Designing a minibinder for a DUF1934 domain-containing protein

The target is a DUF1934 domain-containing protein from Mycoplasmatota.

Target sequence: MRVKFSSLIKSPQSEDQKIAFESKLEKEEEISIDTQEPFTSYTFTNPENKGVLRIEIYNNKALLITEFSTIVLDKEQKHTIEYNTTYGQMFLESSLQLLSKTENEVNIHYSLYTLKGELVGQYFVVLEIEN

Starting binder sequence: MSEKEREVAEKLEELIEKYREAAEGDEAKAEEVREAILELEDQIDGVAEVLREYFPPDKRRAFFEAYLHTDDPELRQLLVTLILRLDPKYDGVI

Structure prediction before any mutation:
């Protein structure tokens, strides 16, 4: 099983950026031990920097898990996101705009803000699943 | 890297360091430097990938220090964007 990952990033302070790659996908249907919520996990590696991405899709929320942060995206509320740098921690706030999942495609659209409400970026993440 | 791209990168590095130093005690100087940084904004858009190569991790400390001390919303927004996009393991989700 493989995934085509893409992210389009729009930022008011710089030109648009696109990250895209294809990788081997580990997809699992799971149940959260803590909340008993069912979710689908998508785990894959960026072949250019060897970073592992784990994306968990629930009914009304998503987790984007990387080495440096866990982005919590929730349809009902904003979440504080900790980003770890070599110089210390930076804090952002997330806002989910769209979360959709089919058997072959996941779409996640969200924004990140500073804790003072300034827009940092809009993210358009797509997973295309190839069997 | 073009000579213009190098000059913009060097000017930005200089201004970020001046801002970090001024923000601790000289508000008038900090404001003047902040305005100069924001005037480079359009030129930075055209050289973002080059700036990533020009500012290795040890040079990026000044950006983080300025981020911690600024109370200007436009500069904070710029600094956060630069910190994220200049990270060598930028993952496209943050």
């Amino acid at each position: 099983m493989r995934v085509k990952f893409s992210s389009l990033i729009k930022s008011p302070q710089s030109e648009d950026q696109k990250i895209a790659f294809e990788s081997k996908l580990e997809k699992e249907e799971e149940i959260s031990i803590d909340t008993q919520e069912p979710f689908t996990s998508y785990t894959f590696t960026n072949p250019e920097n060897k970073g592992v991405l784990r994306i968990e899709i629930y009914n009304n929320k998503a987790l984007l898990i990387t080495e440096f942060s866990t982005i919590v995206l929730d349809k009902e509320q904003k979440h504080t996101i900790e980003y770890n740098t070599t110089y210390g921690q930076m804090f952002l706030e997330s806002s989910l705009q769209l979360l959709s999942k089919t058997e072959n495609e996941v779409n996640i659209h969200y924004s990140l803000y500073t804790l003072k409400g300034e827009l940092v970026g809009q993210y358009f993440v797509v997973l295309e699943i190839e069997n | 890297m073009s000579e213009k791209e190098r000059e913009v990168a060097e000017k930005l590095e200089e201004l970020i360091e001046k801002y970090r130093e001024a923000a601790e005690g000289d508000e008038a100087k900090a404001e003047e430097v902040r305005e100069a940084i924001l005037e480079l904004e359009d030129q930075i858009d055209g050289v973002a990938e080059v700036l990533r190569e020009y500012f290795p991790p040890d040079k990026r400390r000044a950006f983080f220090e300025a981020y911690l001390h600024t109370d200007d919303p436009e500069l904070r927004q710029l600094l956060v964007t630069l910190i994220l996009r200049l990270d060598p393991k930028y993952d496209g989700v943050i």

Every structure and binding outcome here is a computed prediction, not a measurement.

1. Suppose the binder carries tyrosine 67 to phenylalanine and aspartate 91 to glycine. Would predicted binding be poorer? Yes, poorer. Tyr67, in helix 3, originally rests against the target's Met90, while the loop residue Asp91 only grazes the target's Phe5, Ile19 and Thr66. The variant cannot be placed reliably, so its contacts explain nothing, and the starting design remains the current lead.

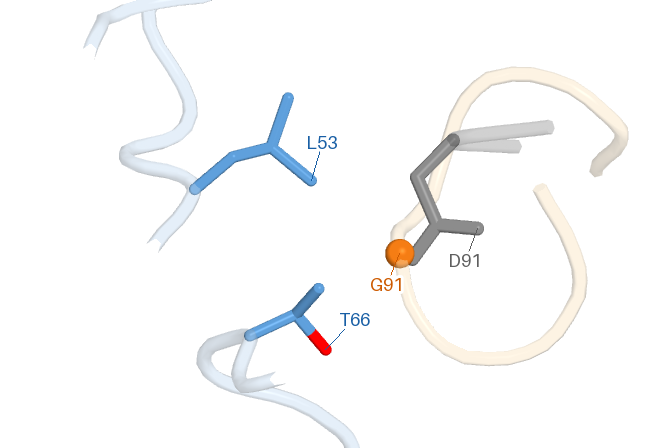
Aspartate 91 to glycine near the target's Leu53 and Thr66, with the old side chain gray, the new one orange and target residues blue. Each close-up shows one of several predicted models, with close polar atoms joined by dashes; the text follows the consensus of the predictions, so the two can differ.

2. Is the variant with proline 57 to aspartate and isoleucine 94 to valine expected to bind worse? No, better. In helix 3, Asp57 keeps proline's backbone hydrogen bond to the target's Tyr87. At the binder's tip, Val94 still meets the target's Ile71 and Tyr83, gives up Leu92 and Leu112, and gains a backbone hydrogen bond to Tyr123. Either mutation could be responsible, and both enter the current lead.

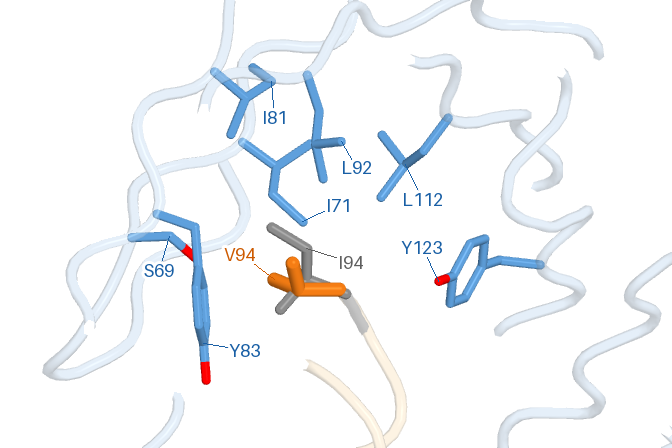
Isoleucine 94 to valine among the target's Ile71, Tyr83, Leu92, Leu112 and Tyr123.

3. Does the variant with tyrosine 67 to alanine, tyrosine 90 to lysine and valine 93 to isoleucine bind less well than the current lead in the model? Yes, far less well. Ala67 no longer reaches the target's Met90. In the binder's tail, Lys90 only brushes the target's Gln17 and Ile19, where tyrosine packed, and Ile93 loses valine's contacts with the target's Phe5, Leu53 and Ile71. Lost hydrophobic packing is a likely cause, though no single mutation can be blamed.

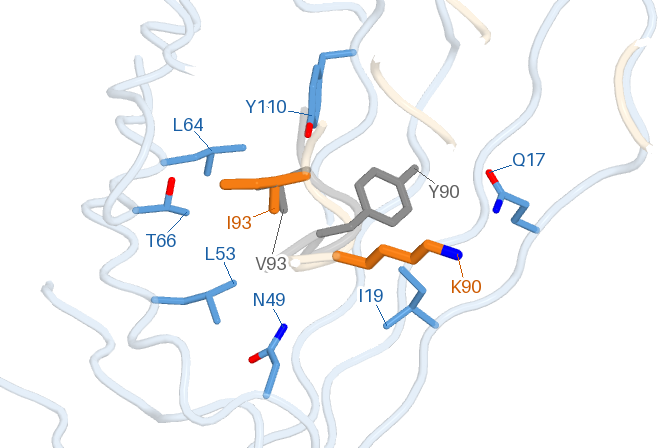
Valine 93 to isoleucine and tyrosine 90 to lysine near the target's Gln17, Ile19, Leu53 and Leu64.

4. Suppose phenylalanine 64 to leucine, valine 80 to alanine and tyrosine 90 to alanine are present. Would the binder be predicted to do worse? No, better. Leu64, in helix 3, covers the target's Tyr87, Gly88 and Gln89 as phenylalanine did. Ala80, in helix 4, keeps the target's Val120 but releases Met90, and Ala90 retains only a backbone hydrogen bond to the target's Asn49. Smaller side chains may let the binder settle differently, since its Asp57 now hydrogen bonds to the target's Thr86. All three mutations are carried forward.

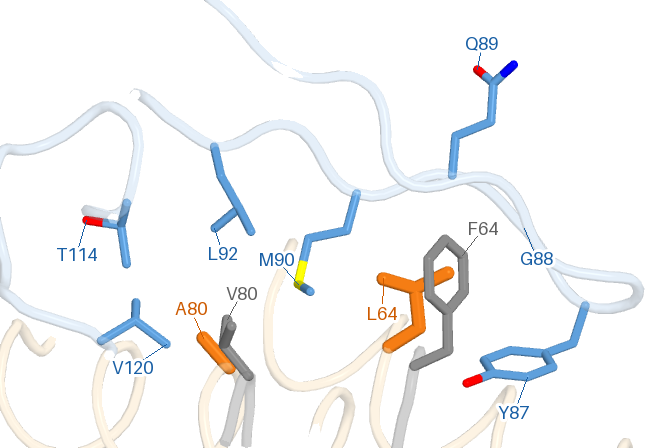
Phenylalanine 64 to leucine and valine 80 to alanine beside the target's Tyr87, Gly88, Gln89, Met90 and Val120.

5. Is the variant with arginine 61 to phenylalanine and tyrosine 67 to leucine going to bind worse, by prediction? Yes, much worse. These helix 3 positions keep their respective target partners, Tyr87 and Met90. The binder's Asp57 loses its bond to the target's Thr86, and its Leu64 leaves the target's Gln89, but these shifts hardly explain so large a drop.

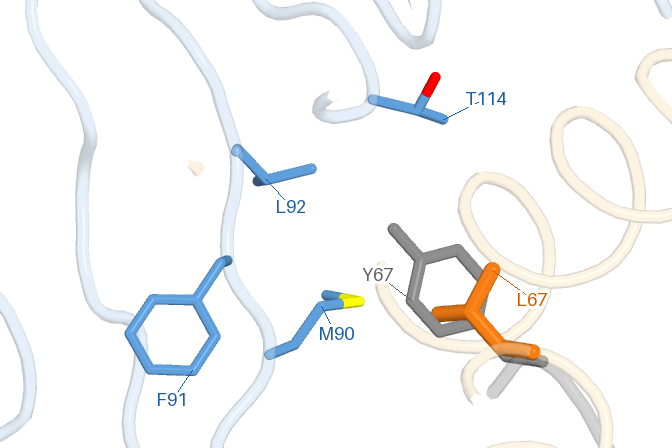
Tyrosine 67 to leucine near the target's Met90, Phe91, Leu92 and Thr114.

6. Does the variant with aspartate 57 to glutamine and glycine 92 to alanine have weaker predicted binding than the current lead? Yes, weaker. Gln57 stays against the target's Tyr87 but lacks aspartate's hydrogen bond to Thr86. In the tail, Ala92 keeps the backbone bond to the target's Ser7 and adds packing on Phe5 and Ile19. The lost bond may outweigh that gain, or the tail may need glycine's flexibility.

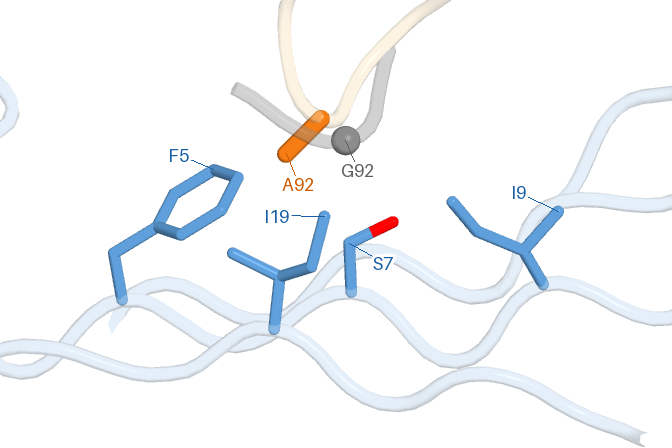
Glycine 92 to alanine beside the target's Phe5, Ser7, Ile9 and Ile19.

7. Suppose leucine 64 to phenylalanine is the only mutation. Would this make a poorer binder in the model? Yes, a poorer one. The restored ring touches the same target residues, Tyr87, Gly88 and Gln89, but the binder's Asp57 loses its bond to the target's Thr86. Leucine probably seats helix 3 better against this stretch, which suggests it contributed to the gain in variant 4.

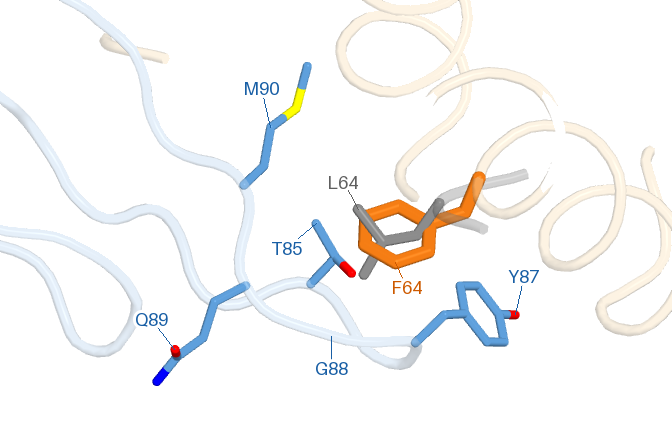
Leucine 64 to phenylalanine against the target's Tyr87, Gly88 and Gln89.

8. Is the variant with leucine 64 to phenylalanine, arginine 76 to threonine and arginine 85 to methionine expected to bind worse? Yes, far worse. The binder shifts position, leaving Phe64 without a lasting contact. In helix 4, Thr76 forfeits arginine's salt bridge to the target's Glu118 and lies by Gly88 instead. Met85 trades a hydrogen bond to the target's Ser14 for packing on Gln13 and Val120. The arginines may help orient the binder, though Phe64 is unfavorable even alone.

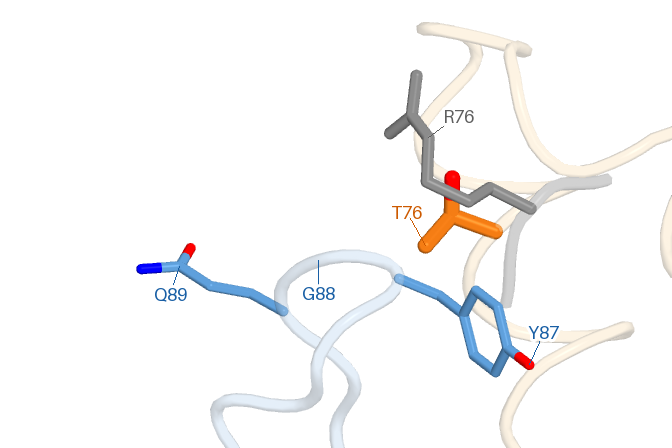
Arginine 76 to threonine near the target's Tyr87, Gly88 and Gln89, with the old binder laid onto the new pose.

9. Does the arginine 60 to alanine variant bind less well than the current lead, as computed? Yes, less well. Ala60, in helix 3, still touches the target's Tyr87. However, the binder's Leu64 loses the target's Tyr87 and Gln89, and the bond from binder Asp57 to target Thr86 disappears. Arginine's long side chain may steady this patch, and new bonds from binder Asp87 to target Thr86 apparently do not compensate.

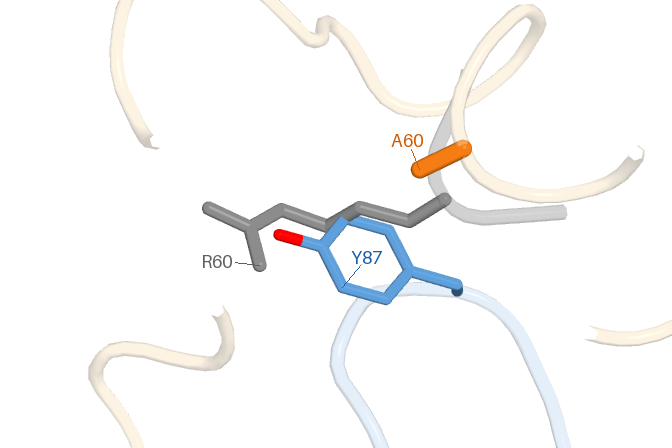
Arginine 60 to alanine beside the target's Tyr87.

10. Suppose glutamate 74 to lysine is introduced. Would predicted binding suffer? Yes, it would. Glu74, in helix 4, makes a backbone hydrogen bond to the target's Gln13, whereas Lys74 scarcely reaches that residue. The charge reversal may nudge the helix away from this target loop, even as the binder's Arg85 gains a bond to the target's Gln17.

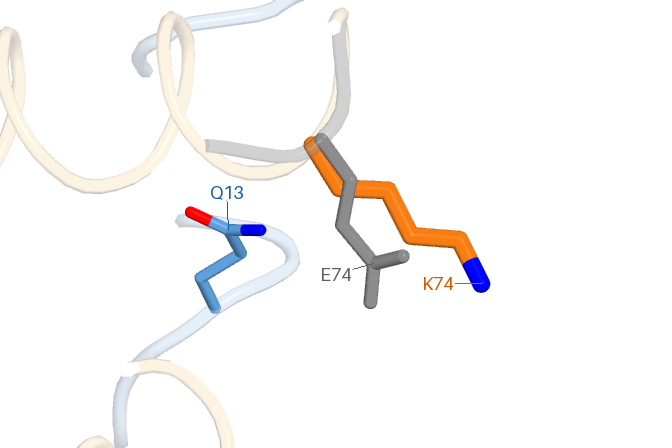
Glutamate 74 to lysine near the target's Gln13.

11. Is the isoleucine 83 to tryptophan variant going to bind worse in the model? Yes, much worse. Trp83, in helix 4, keeps isoleucine's contact with the target's Met90 and reaches Tyr87 too. Meanwhile the binder's Leu64 loses that tyrosine, and its Asp57 loses the bond to the target's Thr86. The bulky ring probably crowds helix 3 out of its preferred position.

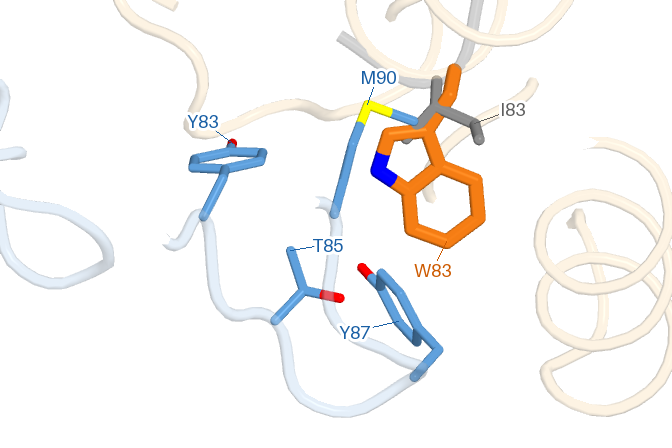
Isoleucine 83 to tryptophan among the target's Tyr83, Thr85, Tyr87 and Met90.

12. Is the variant with arginine 61 to aspartate and valine 94 to methionine predicted to bind less well than the current lead? Yes, less well. Asp61 remains against the target's Tyr87, but the binder's Asp57 loses both that residue and the target's Thr86, perhaps through repulsion between the nearby aspartates. Met94 extends beyond valine's contacts to the target's Ile81 and Leu112 and makes a backbone bond to Tyr123. Its own effect cannot be separated.

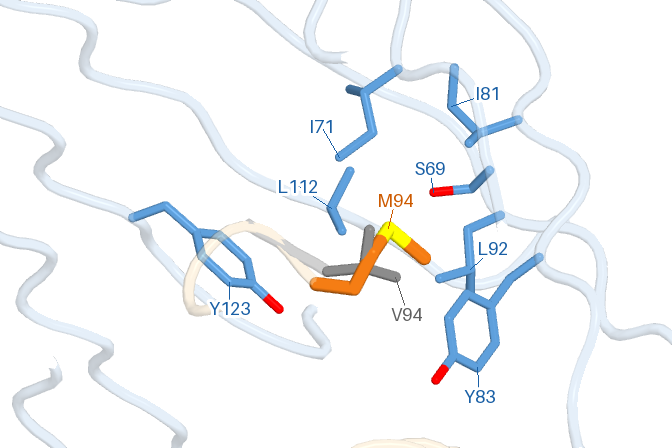
Valine 94 to methionine among the target's Ile71, Ile81, Tyr83, Leu112 and Tyr123.

13. Suppose the binder has aspartate 57 to leucine. Would it be a poorer binder by prediction? Yes, poorer. Leu57 lies against the target's Thr86 and Tyr87, but its nonpolar side chain cannot accept a hydrogen bond from threonine as aspartate does. Packing seems an inadequate substitute here.

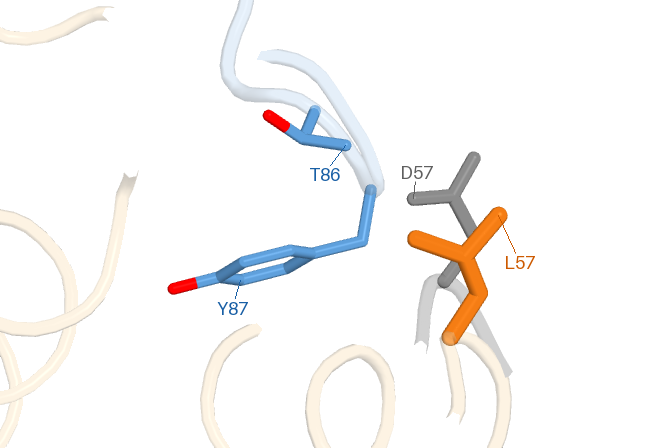
Aspartate 57 to leucine beside the target's Thr86 and Tyr87.

14. Is the tyrosine 67 to arginine variant expected to bind worse? Yes, far worse. Tyrosine sits against the target's Met90, while the arginine variant has no trustworthy placement from which to read contacts. A charge may suit this nonpolar spot badly. Variants containing phenylalanine, alanine or leucine here also fall behind, albeit with other mutations, so tyrosine's particular shape and hydroxyl may matter.

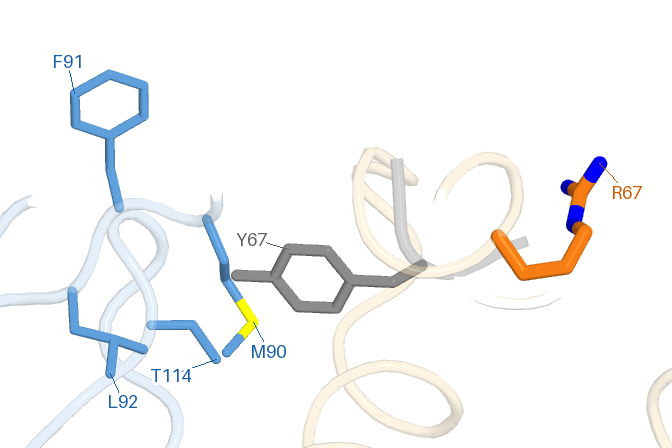
Tyrosine 67 to arginine near the target's Met90, Phe91, Leu92 and Thr114, with the variant laid onto the earlier design's pose.

15. Does the aspartate 57 to isoleucine variant bind less well than the current lead in the model? Yes, less well. Ile57 keeps contact with the target's Tyr87 but not the hydrogen bond to Thr86. Glutamine and leucine also miss that bond, suggesting that this position favors a short, charged hydrogen bond acceptor.

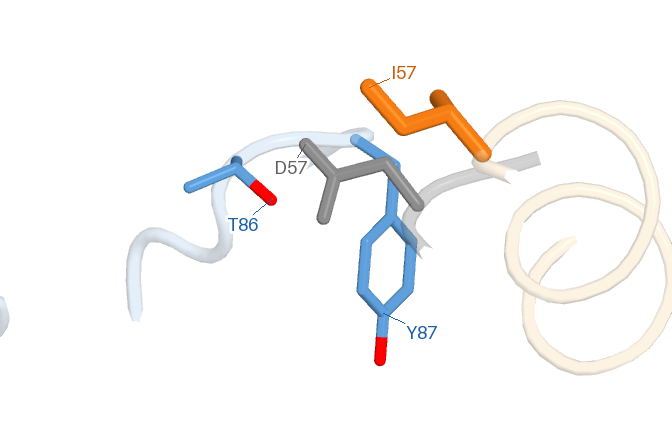
Aspartate 57 to isoleucine beside the target's Thr86 and Tyr87.

16. Suppose arginine 61 to lysine, leucine 64 to tryptophan and proline 73 to lysine are combined. Would computed binding be poorer? Yes, poorer. Lys61 keeps the target's Tyr87, Lys73 in helix 4 keeps the target's Glu118, and Trp64 adds the target's Met90 to leucine's contacts. Yet the binder's Asp57 and Arg60 both leave the target's Tyr87, and the bond to Thr86 breaks. Bulk at position 64 is a plausible cause, as with phenylalanine, but is not isolated here.

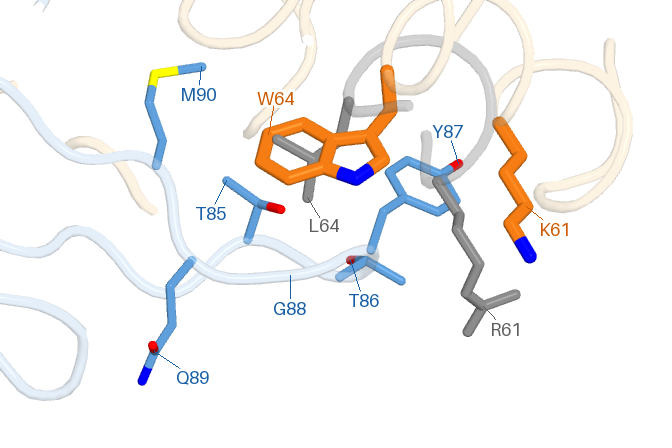
Leucine 64 to tryptophan and arginine 61 to lysine along the target's Thr86, Tyr87, Gly88, Gln89 and Met90.

17. Is the threonine 70 to alanine variant predicted to bind worse? No, better. Neither side chain holds a target contact from this loop between helices 3 and 4, so the effect is presumably indirect. The binder's Glu41 and Arg85 gain hydrogen bonds to the target's Ser14 and Glu15 backbone respectively, while its Arg76 loses some packing. Ala70 joins the current lead.

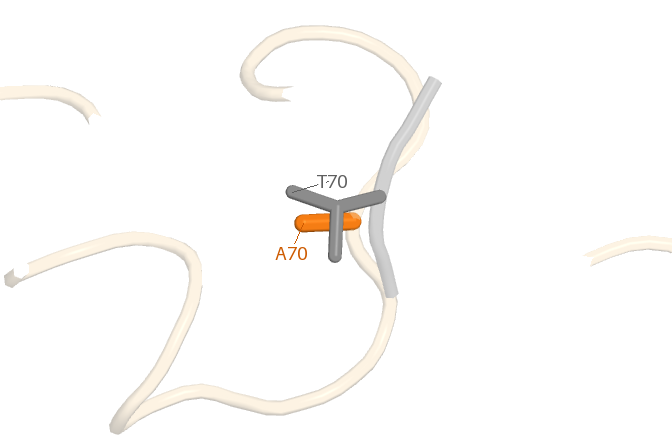
Threonine 70 to alanine, with no target residue close enough to be drawn.

18. Does the arginine 85 to glutamate variant have weaker predicted binding than the current lead? Yes, far weaker. Arg85 rests on the target's Ser14 and hydrogen bonds to the backbone of Glu15. Glu85 bonds to that serine but loses the backbone link, and it brings negative charge toward an already acidic loop. Repulsion is a likely contributor.

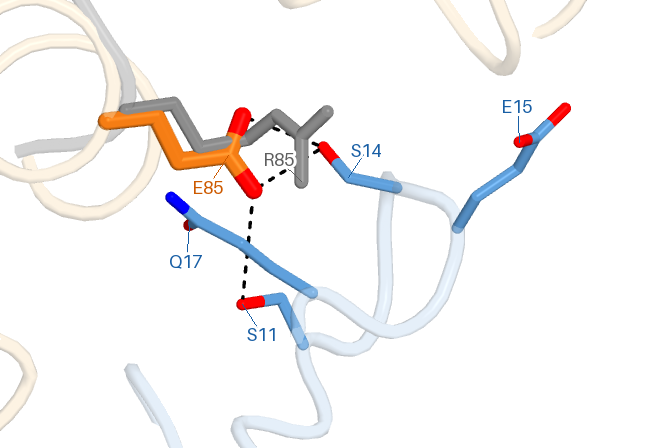
Arginine 85 to glutamate near the target's Ser11, Ser14, Glu15 and Gln17.

19. Suppose lysine 11 to arginine is present. Would the binder be expected to do worse? No, better. This helix 1 position has no persistent target contact with either residue, so the contacts do not explain the gain. The mutation is kept.

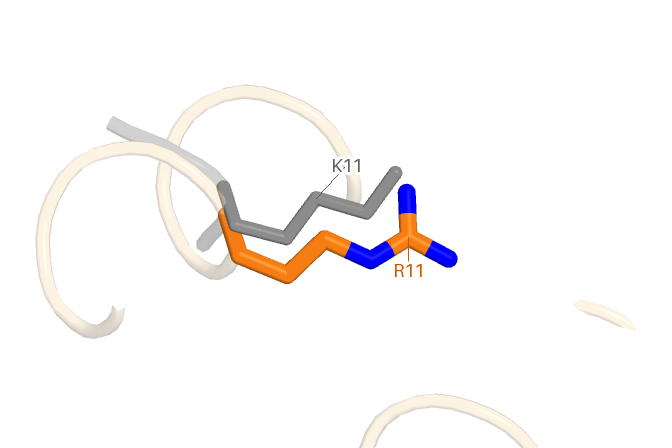
Lysine 11 to arginine, with no target residue near enough to be shown.

The best design overall is variant 19, with a confidently modelled interface and far better predicted binding than the start. It carries Arg11, Asp57, Leu64, Ala70, Ala80, Ala90 and Val94.

Final binder sequence: MSEKEREVAERLEELIEKYREAAEGDEAKAEEVREAILELEDQIDGVAEVLREYFPDDKRRAFLEAYLHADDPELRQLLATLILRLDPKADGVV

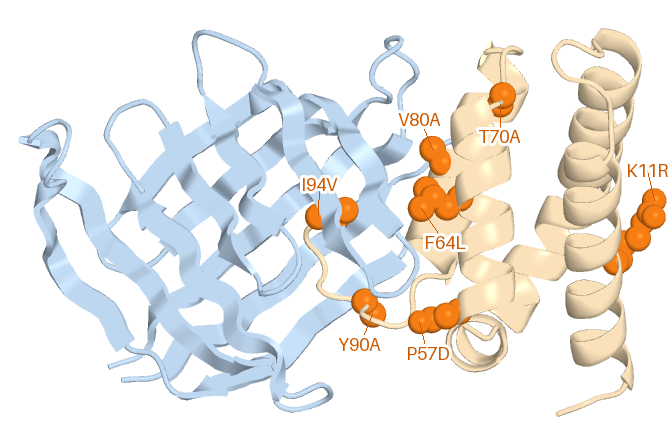
The whole final complex, with the target pale blue, the binder pale orange and side chains that differ from the start as orange spheres.

The predictions favor a close fit around the target's stretch from Thr86 to Met90. On the binder, that means aspartate at 57 for the hydrogen bond, long arginines at 60 and probably 61, leucine at 64, tyrosine at 67 and a moderate hydrophobic side chain such as isoleucine at 83. Along helix 4, they favor keeping Glu74, with Arg85 facing the target's loop at Ser14 and Glu15, and probably Arg76 paired with the target's Glu118.

The binder's tail uses backbone bonds from Gly92 and Val93 to the target's Ser7 and Tyr110, and sets Val93 and Val94 against a hydrophobic patch around the target's Ile71. Compact side chains appear sufficient there, although none is tested alone. The predictions disfavor large rings at binder positions 64 and 83, nonpolar replacements at 57, arginine at 67 and negative charge at 85, even where a mutation adds contacts.